A histidine on one of the target's helices stood out at this binding site, because two different helices of the binder reached it at once. The target was a GTP-binding protein from Pseudomonadota, or possibly one domain of it, and the binder was a 76-residue minibinder. All structures, and all verdicts on whether a change helped binding, came from computation rather than measurement.

Target sequence: MNIEHHDLIHELPEHRERIHQLLTSNTHFSRLFDEYHQVTKEVERLEGLGMPVTDESISTMKGTRLKLKDELYAMIQHS

Starting binder: SPEAEYYERELRKLVKRATKVLEELEKAGGKSEELKREYSEILKKMAEYLEKAGDPPYSLKAQFEILAELGEKISQ

Folding the sequences together gives this model.
């Protein structure tokens, strides 16, 4: 079972059309979407190397990821 | 790179073209063979340009994936 916890198009399959529309029409959304992907890849890379959860830079990046996710979620669900 | 930037800009145009064709295909109930062919050709160009762009923004890769999936659903 492939579960990608921090990839919005796979986490929110019911919102793919809305995400596509936002990516096409909203430059701010597109930038945040790309930032979310970038920080997610870096966290996953570091975790794959076995870095501890207490590492301050991983903790900071996870906070950034969560903040970006909250902002993206709000825009996706806003009518 | 000027080449990567060119293909990235062309990708954004192809996304818009694909979106319009998909809208028309949805209005046709997924039954226009001409629109299906046009959509498939746009997706083929997008795949080619994604490779030529090198490392394009993930948002463009995501849009290609979404458009390909939506096209498959409407063709079934």
């Amino acid at each position: 079972m492939n579960i990608e916890h921090h990839d919005l198009i796979h986490e929110l399959p019911e919102h793919r059309e809305r995400i596509h529309q936002l990516l096409t029409s909203n430059t701010h959304f597109s930038r945040l979407f790309d930032e979310y992907h970038q920080v997610t890849k870096e966290v996953e890379r570091l975790e794959g190397l076995g870095m501890p959860v207490t590492d301050e830079s991983i903790s900071t990046m996870k906070g950034t990821r969560l903040k970006l996710k909250d902002e993206l979620y709000a825009m996706i669900q806003h009518s | 790179s000027p080449e990567a930037e060119y293909y990235e800009r062309e990708l954004r145009k192809l996304v818009k073209r694909a979106t319009k064709v998909l809208e028309e295909l949805e209005k046709a109930g997924g039954k226009s063979e001409e629109l299906k062919r046009e959509y498939s050709e746009i997706l083929k160009k997008m795949a080619e340009y994604l490779e030529k762009a090198g490392d394009p923004p993930y948002s463009l890769k995501a849009q290609f994936e979404i458009l390909a999936e939506l096209g498959e659903k409407i063709s079934q």

That histidine, target H20, hydrogen-bonded to T19 on the binder's first helix and lay against I66 and L67 on its third. Helix 3 supplied most of the interface, running from target F33 and D34 at one end to target R16 at the other. Each round made substitutions in the best design so far and was compared with it.

## Round 1: E26->W, Y58->E, E65->L

Binder E26, on helix 1, sat near the like-charged target E17. On helix 3, Y58 touched target F33 and H37 and hydrogen-bonded to D7 and D34, while E65 met target I9 and H10.

The predicted loss was large, and no reliable binding arrangement emerged. The blame could not be assigned to any one substitution.

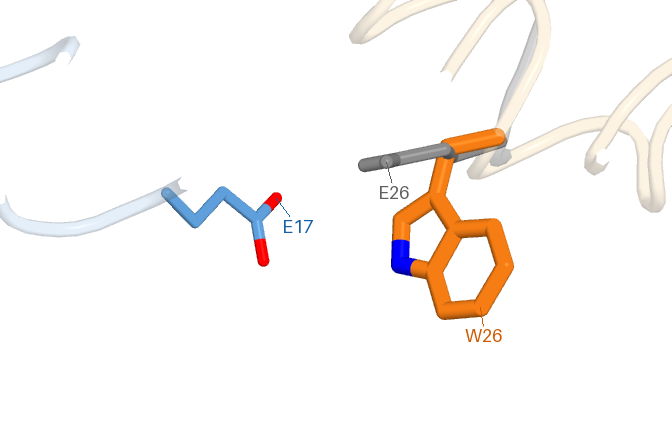
E26->W near target E17, overlaid on the earlier pose, with the old side chain gray, the new one orange and the target blue. These views use one predicted model apiece and draw its polar contacts as dashes; the description keeps to bonds found in a majority of the models.

## Round 2: I66->Y

Binder I66, on helix 3, nestled among target I9, R16, I19 and H20. Predicted affinity was essentially unchanged with tyrosine, and isoleucine stayed.

The ring touched only target R16 and H20. Its broad face may have compensated for the lost aliphatic contacts.

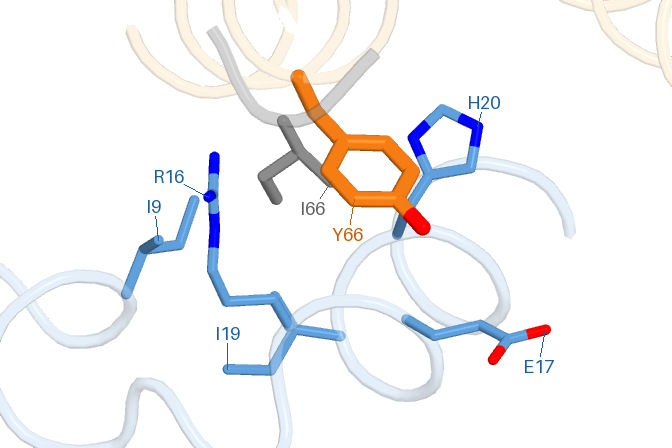
I66->Y with target I9, R16, E17, I19 and H20.

## Round 3: Y58->A, Q63->M, L70->M

Along helix 3, Y58 lay on target F33 and H37, Q63 touched target L23 and hydrogen-bonded to T24, and L70 grazed target E17. The variant scored above the start, and all three substitutions were carried forward.

A58 lost the hydrogen bond to target D7 but kept the packing and the backbone bond to D34. M63 rested against target H20, L23 and T24, and M70 against target E17. Flexible methionines may have fitted this surface better, though no substitution was tested alone.

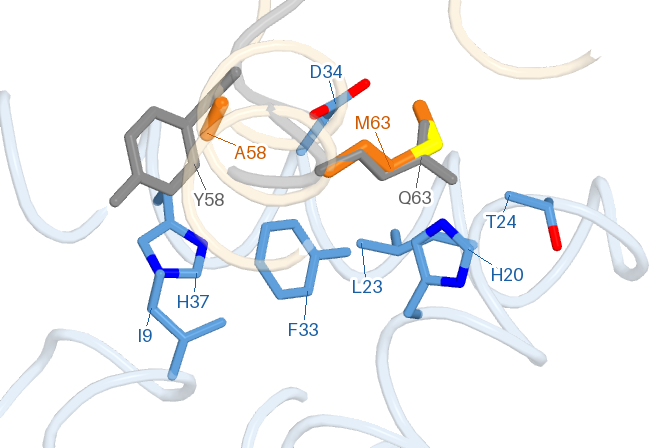
Y58->A and Q63->M with target H20, L23, T24, F33 and H37.

## Round 4: T19->H, L67->T

Binder T19 now only brushed target H20, while L67 packed against it. Predicted affinity decreased when both were replaced.

Each new side chain hydrogen-bonded to target H20, and H19 also touched target T24, but binder M70 lost its contact with target E17. The added bonds perhaps failed to repay the lost nonpolar packing.

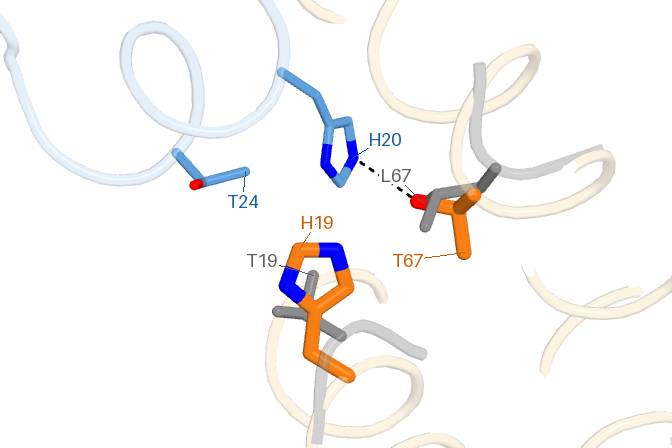
T19->H and L67->T with target H20 and T24.

## Round 5: D55->E, A62->V

D55, in the loop before helix 3, hardly reached target K41, and A62 sat against target I9 and F33. The calculation strongly disfavored the pair.

E55 formed a salt bridge with target K41 and V62 added target L23, yet binder E65 let go of target I9 and H10. Valine's branch may have propped the helix away from the surface.

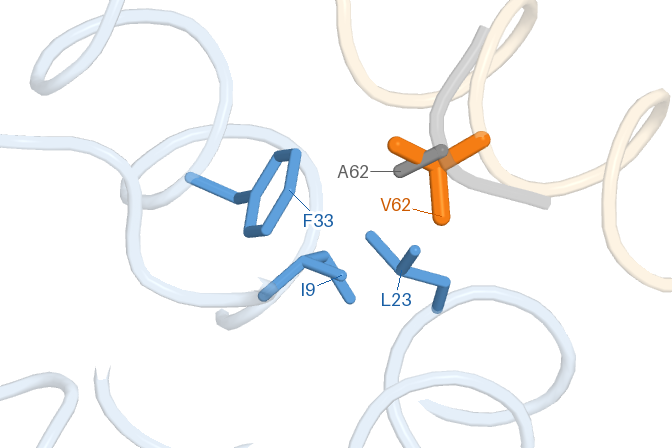
A62->V with target I9, L23 and F33.

## Round 6: S59->A

Early in helix 3, S59 hydrogen-bonded to target D34 through both backbone and side chain. Alanine brought a predicted loss.

Of those bonds, only the backbone one survived, suggesting that the serine hydroxyl was a useful partner for the carboxylate.

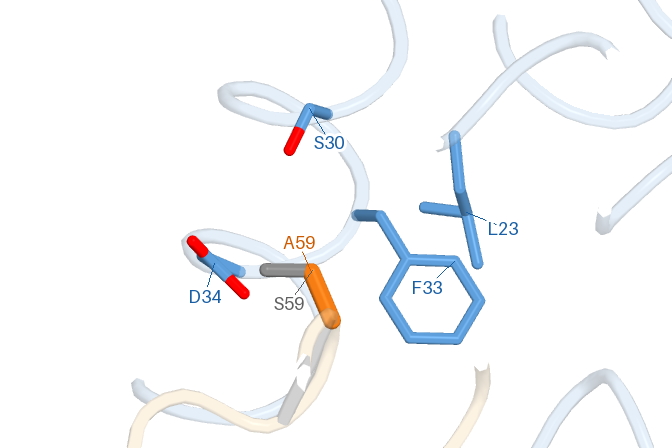
S59->A with target L23, S30, F33 and D34.

## Round 7: A58->H, S59->F, A62->H

Binder A58 touched target F33 and H37, S59 held target D34, and A62 met target I9 and F33. The variant scored far below the best design so far.

It could not be placed with confidence. Three rings probably demanded too much room where the helix ran close to the target.

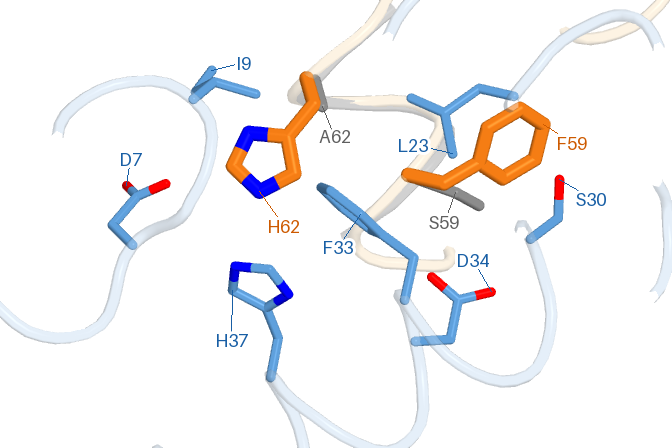
S59->F and A62->H overlaid on the earlier pose, with target I9, L23, F33 and D34.

## Round 8: I66->P

Binder I66 leaned on target R16 and H20. With proline there, predicted affinity decreased sharply.

The model found no dependable complex. Proline lacks the backbone NH needed for helical hydrogen bonding, so it likely distorted helix 3.

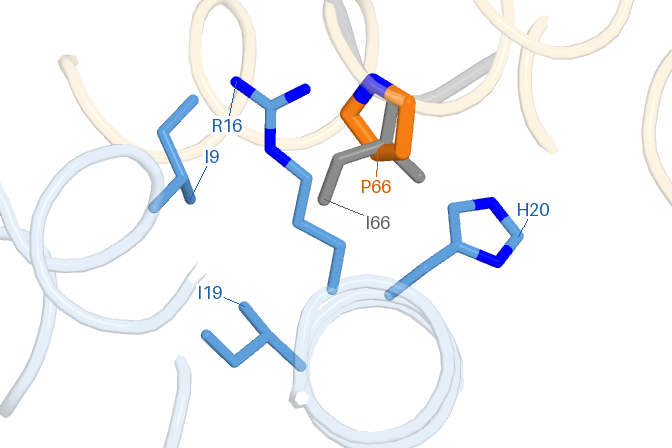
I66->P overlaid on the earlier pose, with target I9, R16, I19 and H20.

## Round 9: K27->A, K44->D

Neither K27 on helix 1 nor K44 on helix 2 made lasting contact with the target. The variant scored about level and was not kept.

The replacements also stayed clear of the interface, which probably explains why even a charge reversal mattered little.

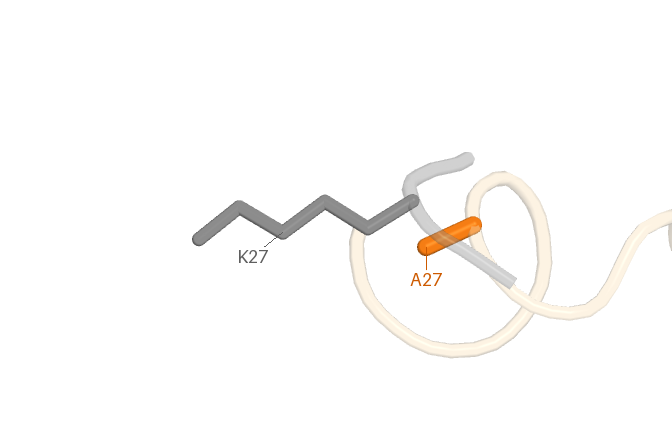
K27->A, with no target residue near enough to draw.

## Round 10: P57->L, I66->V

The binder's loop residue P57 skimmed target D34, and I66 contacted target R16 and H20. A large predicted loss followed.

L57 pressed on target D34 and V66 kept both partners, but the binder shifted, and its E65 lost contact with target I9. A looser loop, a shorter side chain at 66, or both could have been responsible.

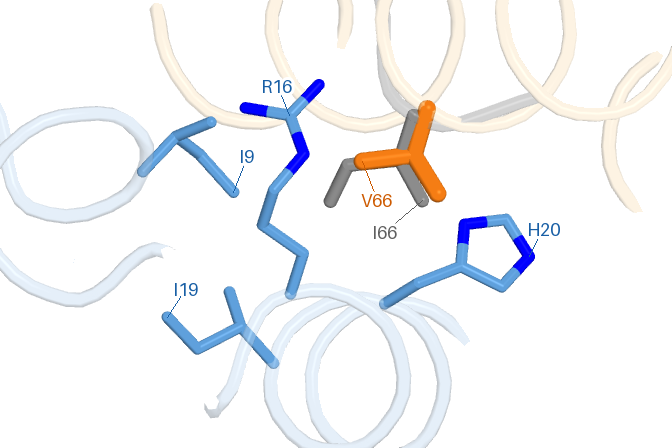
I66->V with target I9, R16, I19 and H20.

## Round 11: S59->W, E69->L

Binder S59 bonded to target D34, while E69, farther along helix 3, formed a salt bridge with target R16. This combination was heavily disfavored by the calculation.

No convincing pose remained, plausibly because both polar anchors were gone and tryptophan was too bulky.

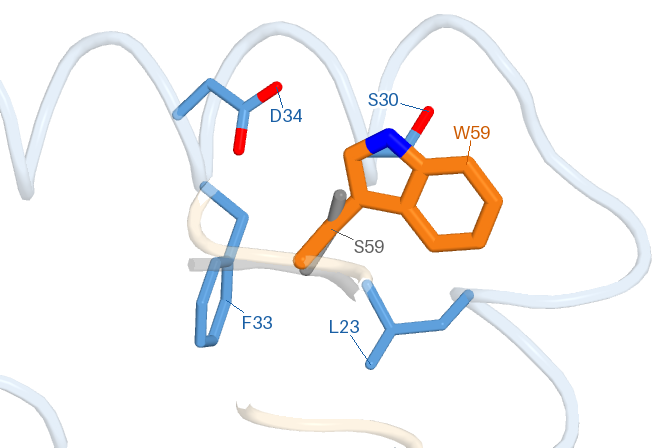
S59->W with target L23, S30, F33 and D34.

## Round 12: E65->R, L67->Q

Binder E65 touched target I9 and hydrogen-bonded to H10, and L67 lay against target H20. Predicted affinity fell steeply.

The binder's placement became uncertain. Arginine may have suited the surroundings of target H10 and R16 poorly, and glutamine may have weakened the packing.

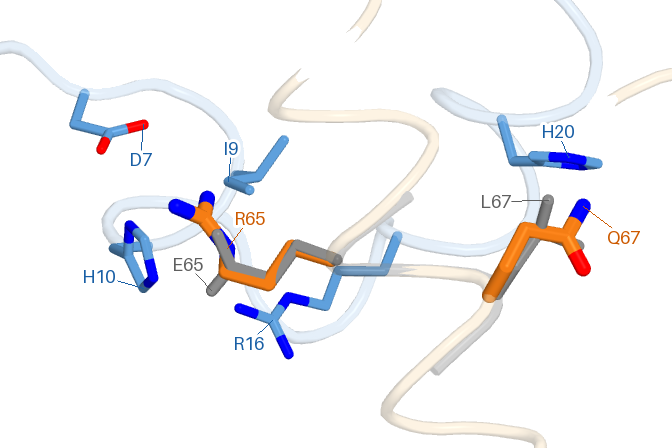
E65->R and L67->Q overlaid on the earlier pose, with target I9, H10, R16 and H20.

## Round 13: P57->T, S59->A, A62->S

Binder P57 grazed target D34, S59 bonded to it, and A62 faced target I9 and F33. The result scored far lower, with no trustworthy pose.

S59->A alone had caused a smaller predicted loss, so the altered loop or a hydroxyl in the nonpolar patch probably added to the cost.

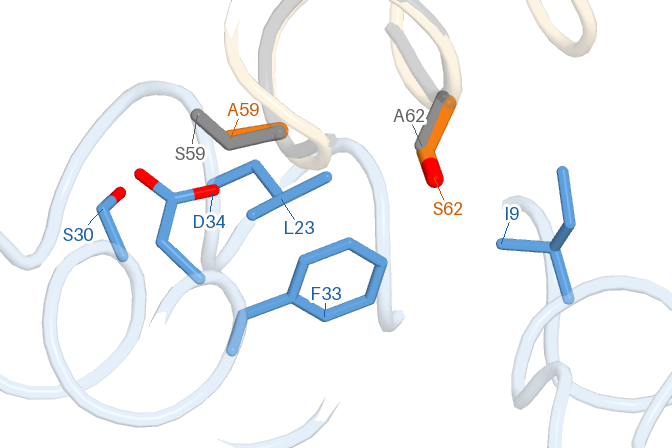
S59->A and A62->S overlaid on the earlier pose, with target I9, F33 and D34.

## Round 14: D55->Y, A62->L

Binder D55 lay just within reach of target K41, and A62 was tucked against target I9 and F33. The predicted loss was severe.

The complex was poorly defined. As in round 5, crowding at 62 was plausible, but both rounds also changed position 55.

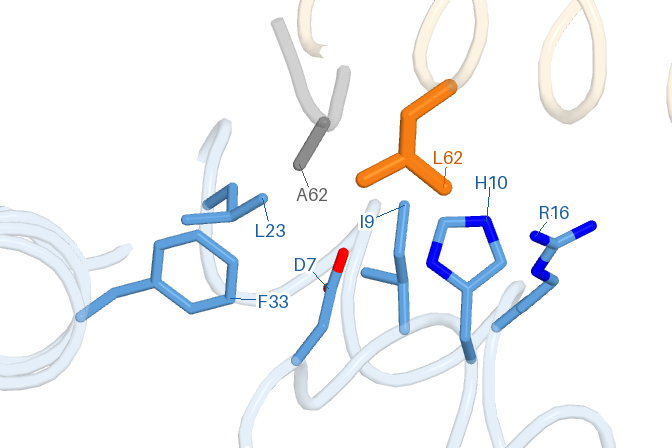
A62->L overlaid on the earlier pose, with target I9, L23 and F33.

## Round 15: D55->S, E65->M, E69->Q

These three binder acids respectively brushed target K41, hydrogen-bonded to target H10 and paired with target R16. The calculation strongly disfavored replacing them.

No pose was well supported. Together, the carboxylates may have helped align the binder with its charged and polar partners.

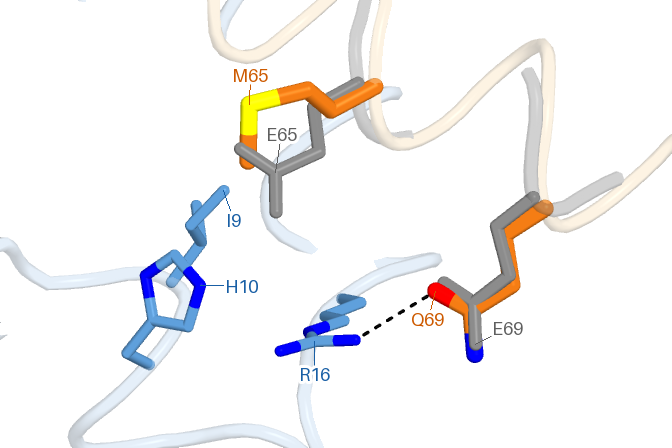
E65->M and E69->Q with target I9, H10 and R16.

## Round 16: P57->R, E65->A, L67->I

Binder P57 lightly touched target D34, E65 engaged target I9 and H10, and L67 met target H20. Predicted affinity decreased greatly.

Without a reliable structure, contacts could not explain why, though the three earlier variants that replaced E65 had fared similarly.

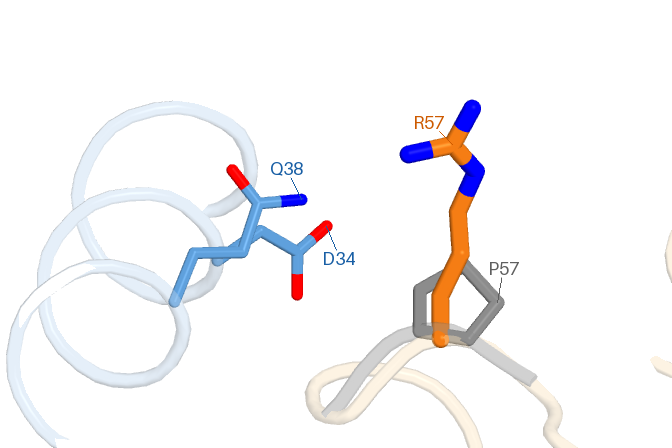
P57->R overlaid on the earlier pose, with target D34 and Q38.

## Round 17: I66->D

Binder I66 offered a nonpolar surface to target R16 and H20. Aspartate scored far below it.

The binder had no clear placement. Since tyrosine had been tolerated, the likely problem was burying a short, charged side chain near target I9 and I19.

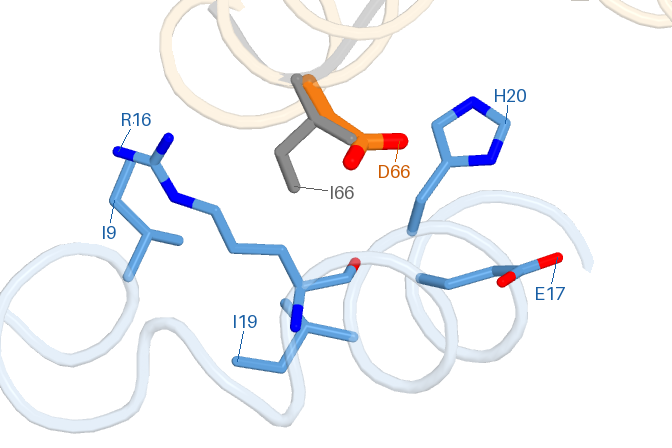
I66->D overlaid on the earlier pose, with target I9, R16, E17, I19 and H20.

## Round 18: T19->D

On helix 1, T19 made only glancing contact with target H20. Aspartate gave a predicted gain and was carried forward.

D19 hydrogen-bonded to the histidine and packed against it, probably because a carboxylate is a good acceptor for an imidazole NH. Binder H19 had also bonded there in round 4, but that variant gave up L67.

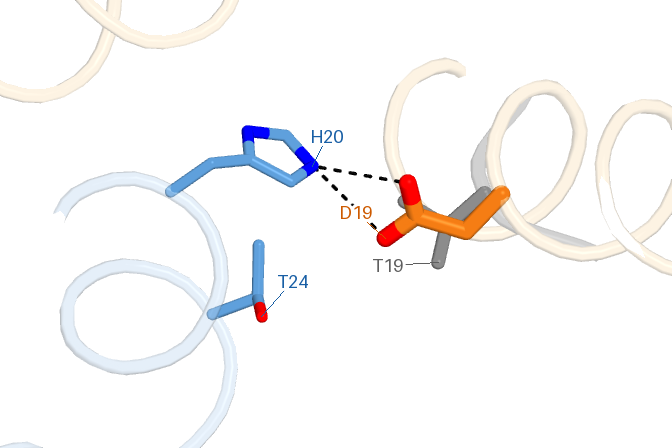
T19->D with target H20 and T24.

## Round 19: E23->A, E26->R

At this stage, neither E23 nor E26 on the binder's helix 1 consistently touched the target. The pair was favored by the calculation, and both substitutions were kept.

R26 formed a salt bridge with target E17, while A23 found no steady partner. The new charge pair was the likelier cause, although its effect was not isolated.

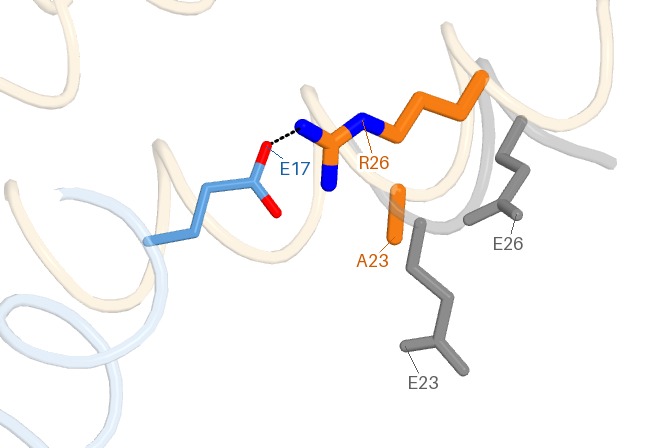
E26->R and E23->A with target E17.

## What the predictions favor

The round 19 design was the best overall and scored far above the start, with a confidently modelled interface. It carried T19->D, E23->A, E26->R, Y58->A, Q63->M and L70->M.

Final binder: SPEAEYYERELRKLVKRADKVLAELRKAGGKSEELKREYSEILKKMAEYLEKAGDPPASLKAMFEILAEMGEKISQ

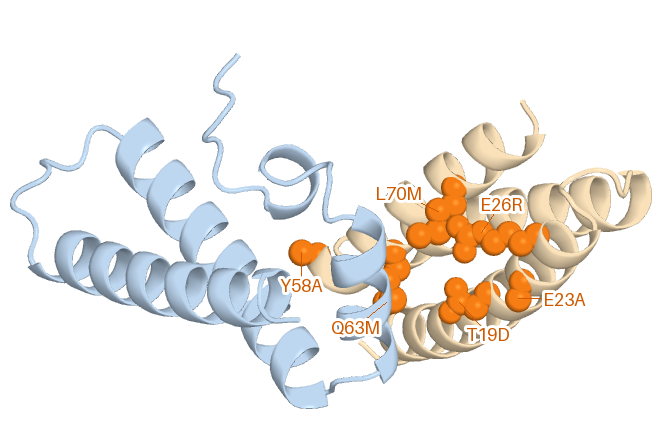
The final complex, with the target pale blue, the binder pale orange and side chains that differ from the start as orange spheres.

The predictions favor a binder helix that approaches target F33 with small side chains: alanine at 58 and 62, and serine at 59 to bond with target D34. Farther along, they favor nonpolar packing around target H20, supplied by binder M63, I66, L67 and M70, with tyrosine tolerated at 66.

Around that core, the favored design matches the target's polar groups. Binder D19 pairs with target H20, R26 with target E17, D55 with target K41, E65 with target H10, and E69 with target R16. Single substitutions support the choices at 19, 59 and 66, while the rest are inferred from combined changes.

The predictions argue against proline or aspartate at 66 and against removing the hydroxyl at 59. With less certainty about individual causes, they also disfavor bulk at 59 or 62, replacing P57 or L67, and giving up the glutamates at 65 and 69.